Biochemist: The target is the large ribosomal subunit protein uL24 from the Terrabacteria group, or possibly one domain of it.

Target sequence: MYIKKGDKVQVLSGKDRGKQGVVLRALPAENKVVVEGVSVVKKAVKPNAANQQGGIVSQEAPIDASNVNLVCPECGKVTRVGHEKDGKNKLRVCKKCGHKF

Starting nanobody: QVQLAESGGGLVQPGGSLRLSCSASGGTDGINYMGWYRQAPGKQRELVASINDFDGTTTNYADSVKGRFTISRDNVEKRVYLEMNNLKPEDTAVYYCNAQVFIDDYWGQGTQVTVSS

The predicted pose of the binder on its target:
Amino acid sequence: MYIKKGDKVQVLSGKDRGKQGVVLRALPAENKVVVEGVSVVKKAVKPNAANQQGGIVSQEAPIDASNVNLVCPECGKVTRVGHEKDGKNKLRVCKKCGHKF
Amino acid sequence: QVQLAESGGGLVQPGGSLRLSCSASGGTDGINYMGWYRQAPGKQRELVASINDFDGTTTNYADSVKGRFTISRDNVEKRVYLEMNNLKPEDTAVYYCNAQVFIDDYWGQGTQVTVSS
Repeated sequence: MYIKKGDKVQVLSGKDRGKQGVVLRALPAENKVVVEGVSVVKKAVKPNAANQQGGIVSQEAPIDASNVNLVCPECGKVTRVGHEKDGKNKLRVCKKCGHKF
Repeated sequence: QVQLAESGGGLVQPGGSLRLSCSASGGTDGINYMGWYRQAPGKQRELVASINDFDGTTTNYADSVKGRFTISRDNVEKRVYLEMNNLKPEDTAVYYCNAQVFIDDYWGQGTQVTVSS
């Protein structure tokens, strides 16, 4: 999986199609990402000693990494990426402008 | 199938100003990027300025135009503008409007800008 925490992405399909957000977490083992403002679900938090009221909170659920494309930090376009090695480092190459990141 | 129409090009003296406009029509839902590119004779098309929707509004400018050109957008009418000030002969080119819908690029036919005494 080439998507990293902090990347800007756009959702390709589903109810959140077209939304853009920052990757909050990458889950490589599951090939999933958590994207700010995407796939938001409500979760009940039960009362406990620290919070006797409980309540409903909103959280982003993981989505398949295949359902997002990167937003290039240089040109700002939604893009697929190529790959290039720079010594031990793997760089992602924007297919719209060629920027390496 | 977005359709783009440029206007505002023309002949201007060095030091002058022009305002380019580009309107988008057709399937404009999902436009996430609009920008201006230019191509001078014998050169490759190059980015001049762009604007996208991430984090409210993000703009990008070529180094050669920073401080002289300003890009802006009307999201309601799906229109983008390029205010060009302090124009120089090296700004002479055909200027193209560009839009992205999801990952697909669309281009206008171009408008000529000529900066000459």

Numbering each chain sequentially, with no antibody scheme, where is the site?

Structural biologist: It spans strands and loops, taking in target residues between K8 and Q20, the stretch from N69 to R80, and K96. Every structure and outcome here is a computed prediction, untested by experiment.

Biochemist: The first mutant combines F54H in the binder's CDR2 with Q100E and F102A in CDR3. F54 rests against target K8, Q20 and G21, and F102 against Q10 and R17. Q100 lies along K77 and V78, hydrogen bonding to the V78 backbone. What happens?

Structural biologist: Predicted affinity decreases sharply, and no reliable pose emerges. Glutamate lacks glutamine's hydrogen bond donor and alanine removes a ring, but we cannot single out a cause. The starting design remains the parent, the best so far.

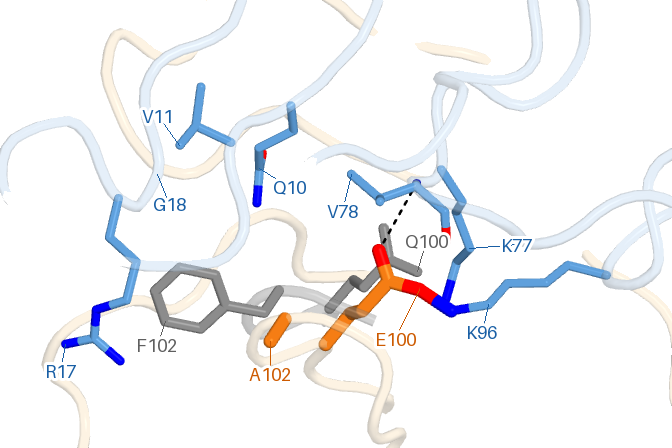
Q100E and F102A near target Q10, R17, K77 and V78, with old side chains gray, new ones orange and target residues blue. Each close-up shows one of several predicted models, with close polar atoms joined by dashes; the text goes by what most predictions agree on, which may be fewer bonds.

Biochemist: What about N52R in CDR2? The asparagine hydrogen bonds to the backbone of target G76.

Structural biologist: Predicted affinity decreases. The arginine touches G76 without that bond and brings a positive charge close to target K8. In this setting, it may gain too little to offset the repulsion.

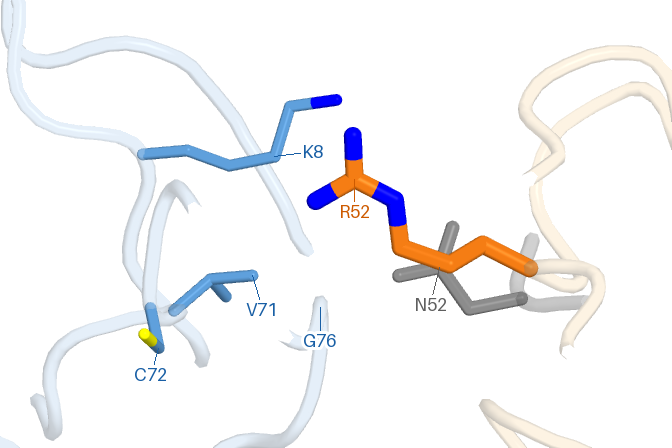
N52R with target K8, V71, C72 and G76.

Biochemist: Next door is D53I. This aspartate has no persistent contact with the target.

Structural biologist: There is a large decrease in predicted affinity, with no dependable pose. The contacts don't explain it. Perhaps aspartate supports a CDR2 turn that the branched, hydrophobic isoleucine disfavors.

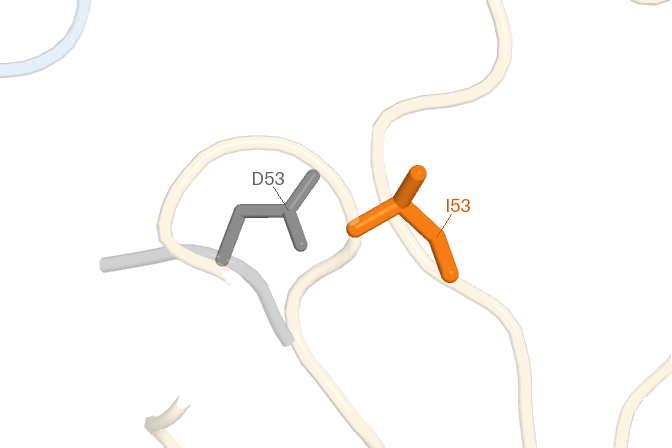
D53I, with no target residue close enough to draw.

Biochemist: And I31L in CDR1, where the isoleucine also makes no lasting target contact?

Structural biologist: Predicted affinity increases, so this becomes the parent. The leucine stays off the target too, and binder F54 loses its contacts with K8 and Q20. Nothing there accounts for the gain, though moving the side chain's branch point might ease the loop's shape.

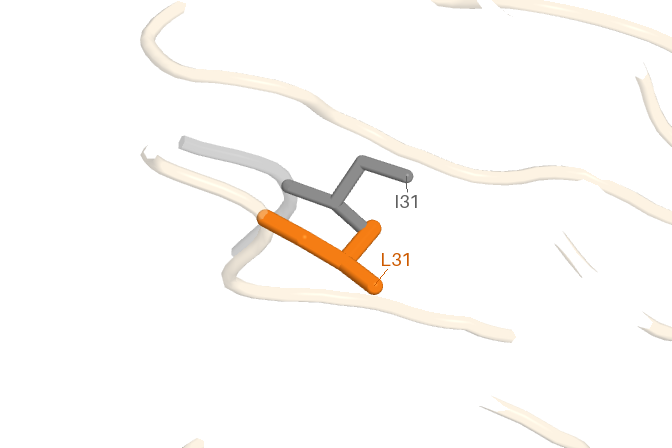
I31L, with no target residue within drawing range.

Biochemist: Now take S50N in CDR2 with F102I and I103T in CDR3. S50 grazes target C75, and F102 meets R17 and G18. I103 sits against V78, T79 and R80, while its backbone hydrogen bonds to K96.

Structural biologist: Predicted affinity decreases steeply, and the mutant has no trustworthy placement. Shrinking adjacent hydrophobic side chains could weaken CDR3's fit, although S50N may contribute as well.

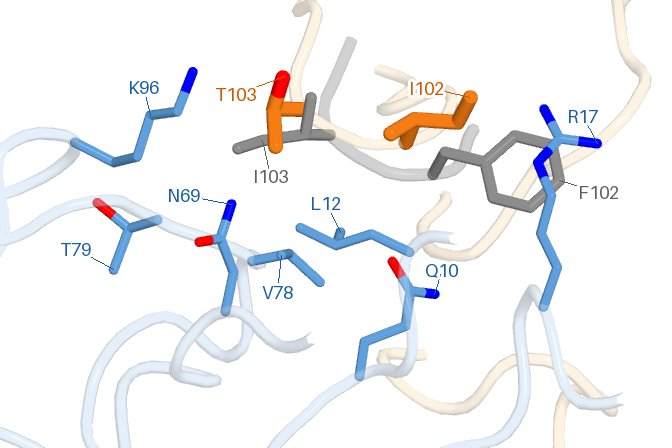
F102I and I103T near target R17, V78, T79 and K96.

Biochemist: The next mutant has N52R, T57G and T58K, all in CDR2. In this parent N52 touches target G76, and neither threonine holds a steady contact.

Structural biologist: Here predicted affinity increases, and all three substitutions are carried forward. R52 is again near K8, but now both touches G76 and hydrogen bonds to its backbone. Binder F54 regains K8 and Q20, while G57 and K58 stay clear of the target. Glycine might let the loop seat the arginine better, but the substitutions arrive together, on a parent that now has L31, so none can take the credit.

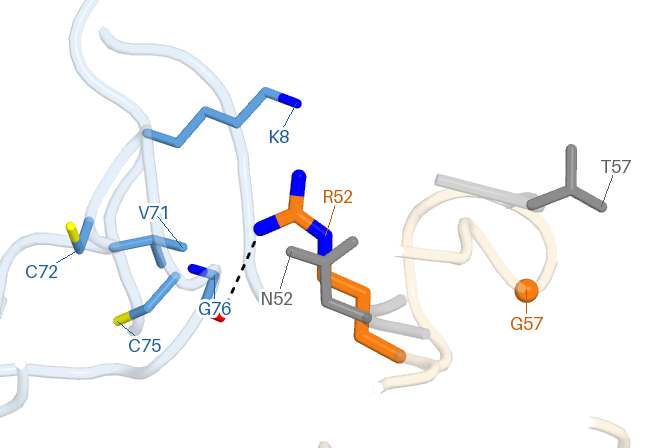
N52R and T57G with target K8, C75 and G76.

Biochemist: What does D105N do? This CDR3 aspartate nestles against target K77 and K96 and forms salt bridges with both.

Structural biologist: It causes a large decrease in predicted affinity and leaves the pose uncertain. Asparagine is nearly the same size but neutral, which suggests that the lysines need a negative charge here.

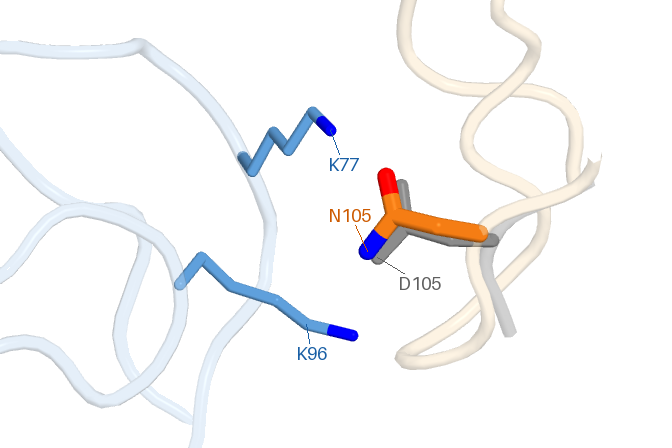
D105N laid onto the parent's pose, with target K77 and K96.

Biochemist: Back in CDR2, how about F54V? The ring lies against target K8 and Q20.

Structural biologist: Predicted affinity is essentially unchanged, and the parent stays. Valine keeps only Q20, while binder N32 gains a hydrogen bond to Q10. The ring seems dispensable, or else the new bond compensates.

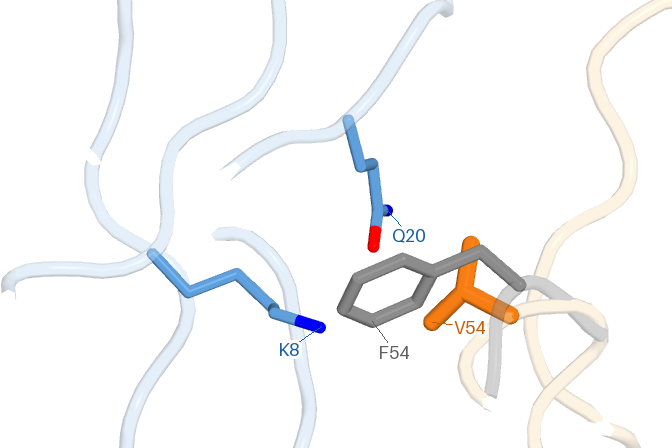
F54V with target K8 and Q20.

Biochemist: Then D105L, again replacing the aspartate paired with target K77 and K96.

Structural biologist: Predicted affinity decreases greatly, without a credible pose. Leucine offers bulk but no charge, and hydrophobic contact apparently cannot stand in for the salt bridges.

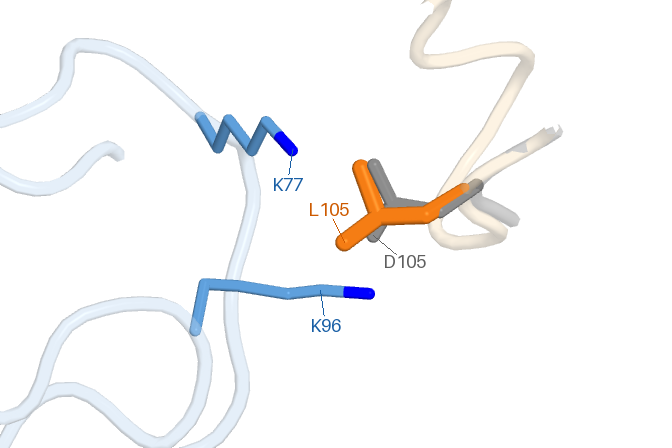
D105L placed on the parent's pose beside target K77 and K96.

Biochemist: D55S changes a CDR2 aspartate that forms a salt bridge with target K8. How does that fare?

Structural biologist: Predicted affinity holds about steady, so we keep the parent. Serine makes no stable contact, F54 lets go of K8 and Q20, and R52 is no longer close to K8. Losing an attraction and a repulsion together may roughly cancel.

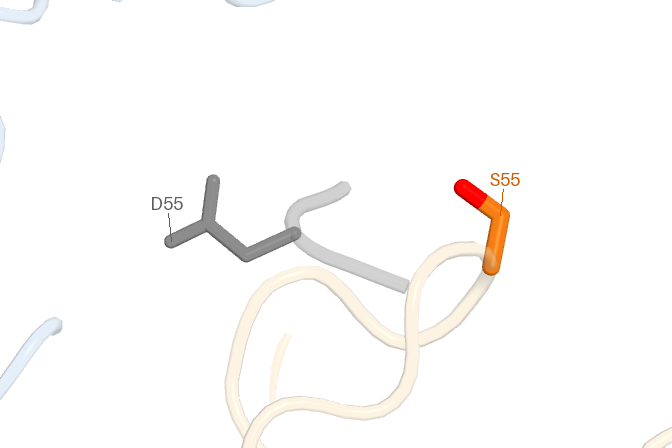
D55S with the parent laid onto the mutant's pose, and no target residue near enough to draw.

Biochemist: Consider R52Q, F102A and I103Q together. R52 hydrogen bonds to the target's G76 backbone, near K8. F102 contacts R17 and G18, and I103 covers V78 through R80 with a backbone bond to K96.

Structural biologist: The decrease in predicted affinity is large, and no convincing pose is found. As in the S50N mutant, positions 102 and 103 both lose hydrophobic surface. That is a plausible shared cause, though R52Q cannot be excluded.

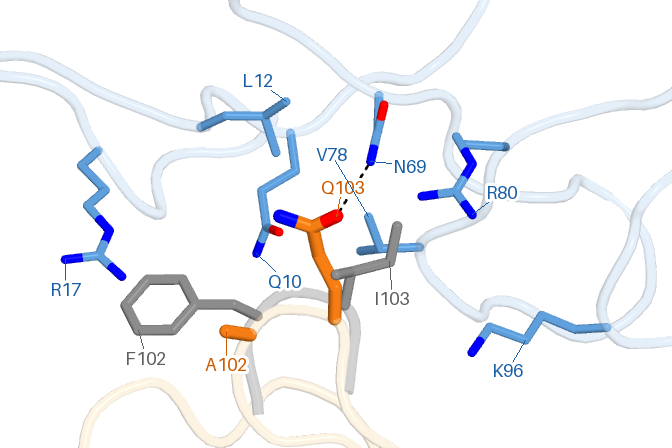
F102A and I103Q near target Q10, R17, V78, R80 and K96.

Biochemist: And R52Y alone, replacing that arginine beside target G76 and K8?

Structural biologist: Predicted affinity hardly moves, and the parent is retained. Tyrosine leans on G76, with neither the hydrogen bond nor the repulsion. Binder D53 gains a salt bridge to K8, F54 loses K8 and Q20, and D105 fits less closely against K77. These changes may balance, so arginine does not look essential.

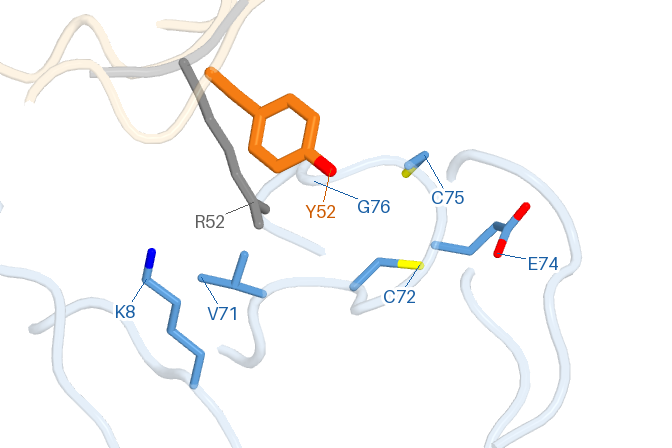
R52Y with target K8, E74, C75 and G76.

Biochemist: What about F102D, at the CDR3 ring that meets target R17 and G18?

Structural biologist: Predicted affinity decreases. Yet the aspartate forms a salt bridge with R17, as does binder D29, and N32 hydrogen bonds to Q10. Polar pairings must compete with water, and these probably fail to repay the loss of the ring's broad contact.

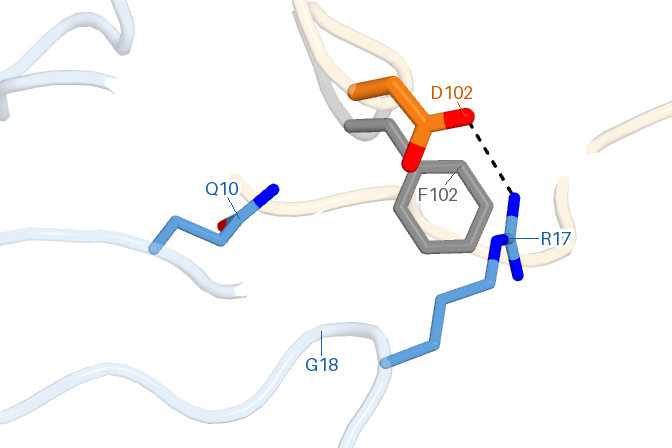
F102D with target Q10, R17 and G18.

Biochemist: D105G removes the side chain that bridges target K77 and K96. What follows?

Structural biologist: Again predicted affinity decreases sharply, and the pose is unresolved. Glycine may loosen the loop, but the simplest explanation is the one it shares with asparagine and leucine: the negative charge is gone.

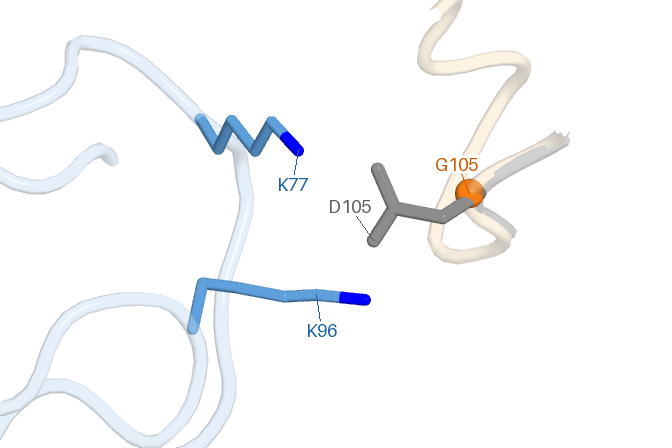
D105G superimposed on the parent's pose, with target K77 and K96.

Biochemist: Now Q100D in CDR3. The glutamine runs along target K77 and V78 and hydrogen bonds to the V78 backbone.

Structural biologist: That brings a large decrease in predicted affinity. Aspartate still touches K77 and forms salt bridges with K77 and K96, and binder F102 picks up Q10, but the V78 contact and bond disappear. The glutamine's reach and donor group likely matter more than another charge beside lysines that D105 already serves. Glutamate, in the first mutant, lacks that donor too.

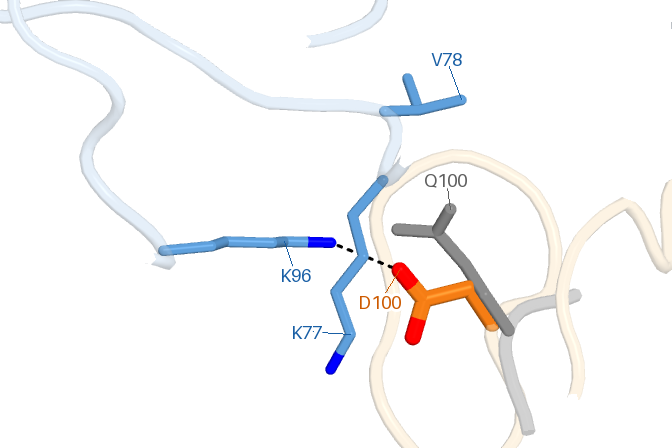
Q100D with target K77, V78 and K96.

Biochemist: How does I103F compare? The isoleucine lies across target V78, T79 and R80, its backbone bonded to K96.

Structural biologist: Predicted affinity decreases by a wide margin. The ring keeps V78 and reaches L12 and N69, but T79, R80 and the K96 bond are lost. The larger side chain may pull the backbone out of position, so hydrophobicity alone seems insufficient.

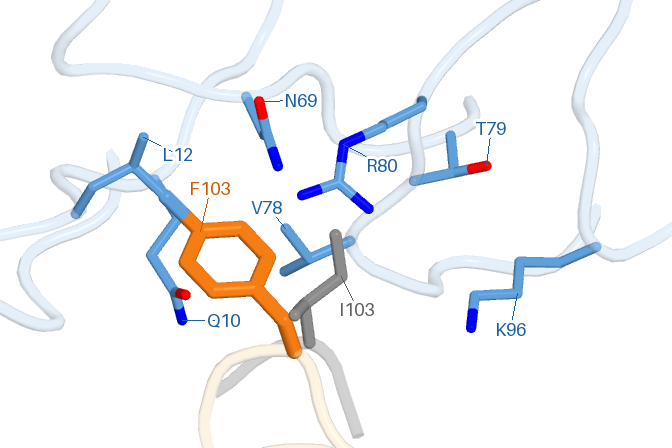
I103F with target L12, N69, V78, T79, R80 and K96.

Biochemist: And Y33L in CDR1, where the tyrosine rests on target G76 and K77?

Structural biologist: Predicted affinity increases, and this mutant becomes the parent. Leucine keeps both contacts. Its neighbor N32 now touches V78 and hydrogen bonds to Q20 and the G76 backbone, while F54 loses K8. The smaller side chain may let CDR1 settle closer to the target.

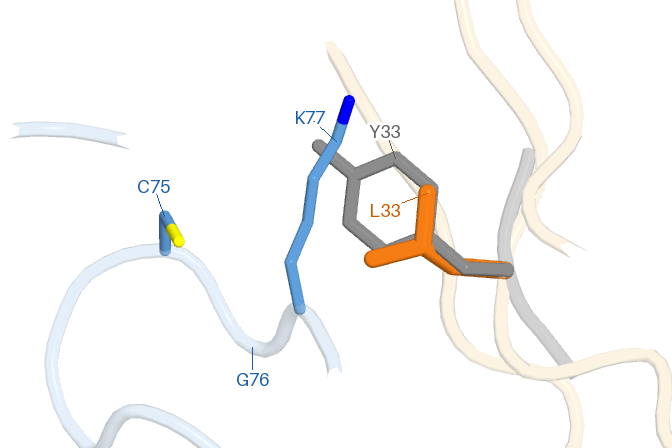
Y33L with target C75, G76 and K77.

Biochemist: Which design comes out best overall?

Structural biologist: That last one, carrying I31L, Y33L, N52R, T57G and T58K. Its predicted affinity is far higher than the starting design's, and its interface is modelled with confidence.

Final sequence: QVQLAESGGGLVQPGGSLRLSCSASGGTDGLNLMGWYRQAPGKQRELVASIRDFDGGKTNYADSVKGRFTISRDNVEKRVYLEMNNLKPEDTAVYYCNAQVFIDDYWGQGTQVTVSS

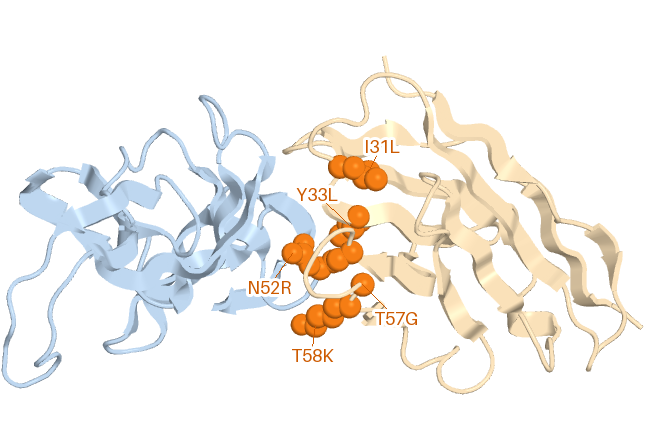
The whole final complex, with the target pale blue, the binder pale orange and side chains that differ from the start as orange spheres.

Biochemist: So what does this target want from a binder?

Structural biologist: The predictions favor keeping CDR3 intact. That means a negative charge at binder position 105 for target K77 and K96, and glutamine at 100 to bond with the V78 backbone. It also means a broad ring at 102 against Q10, L12, R17 and G18, and an isoleucine-sized side chain at 103 along V78 to R80, with its backbone bonded to K96. Binder Y37 and N98 hydrogen bond to K77 as well, though neither is varied here.

In CDR1 they favor leucine at 31 and 33, with N32 reaching target Q20, G76 and V78. CDR2 is more tolerant: arginine or tyrosine can meet G76 from position 52, given suitable surroundings, and 54 and 55 each accept a smaller residue.

They argue against neutralizing D105, enlarging I103 to a ring, or putting isoleucine at 53. And although the site is rich in positive charge, they disfavor trading Q100 or F102 for aspartate, even when new salt bridges form.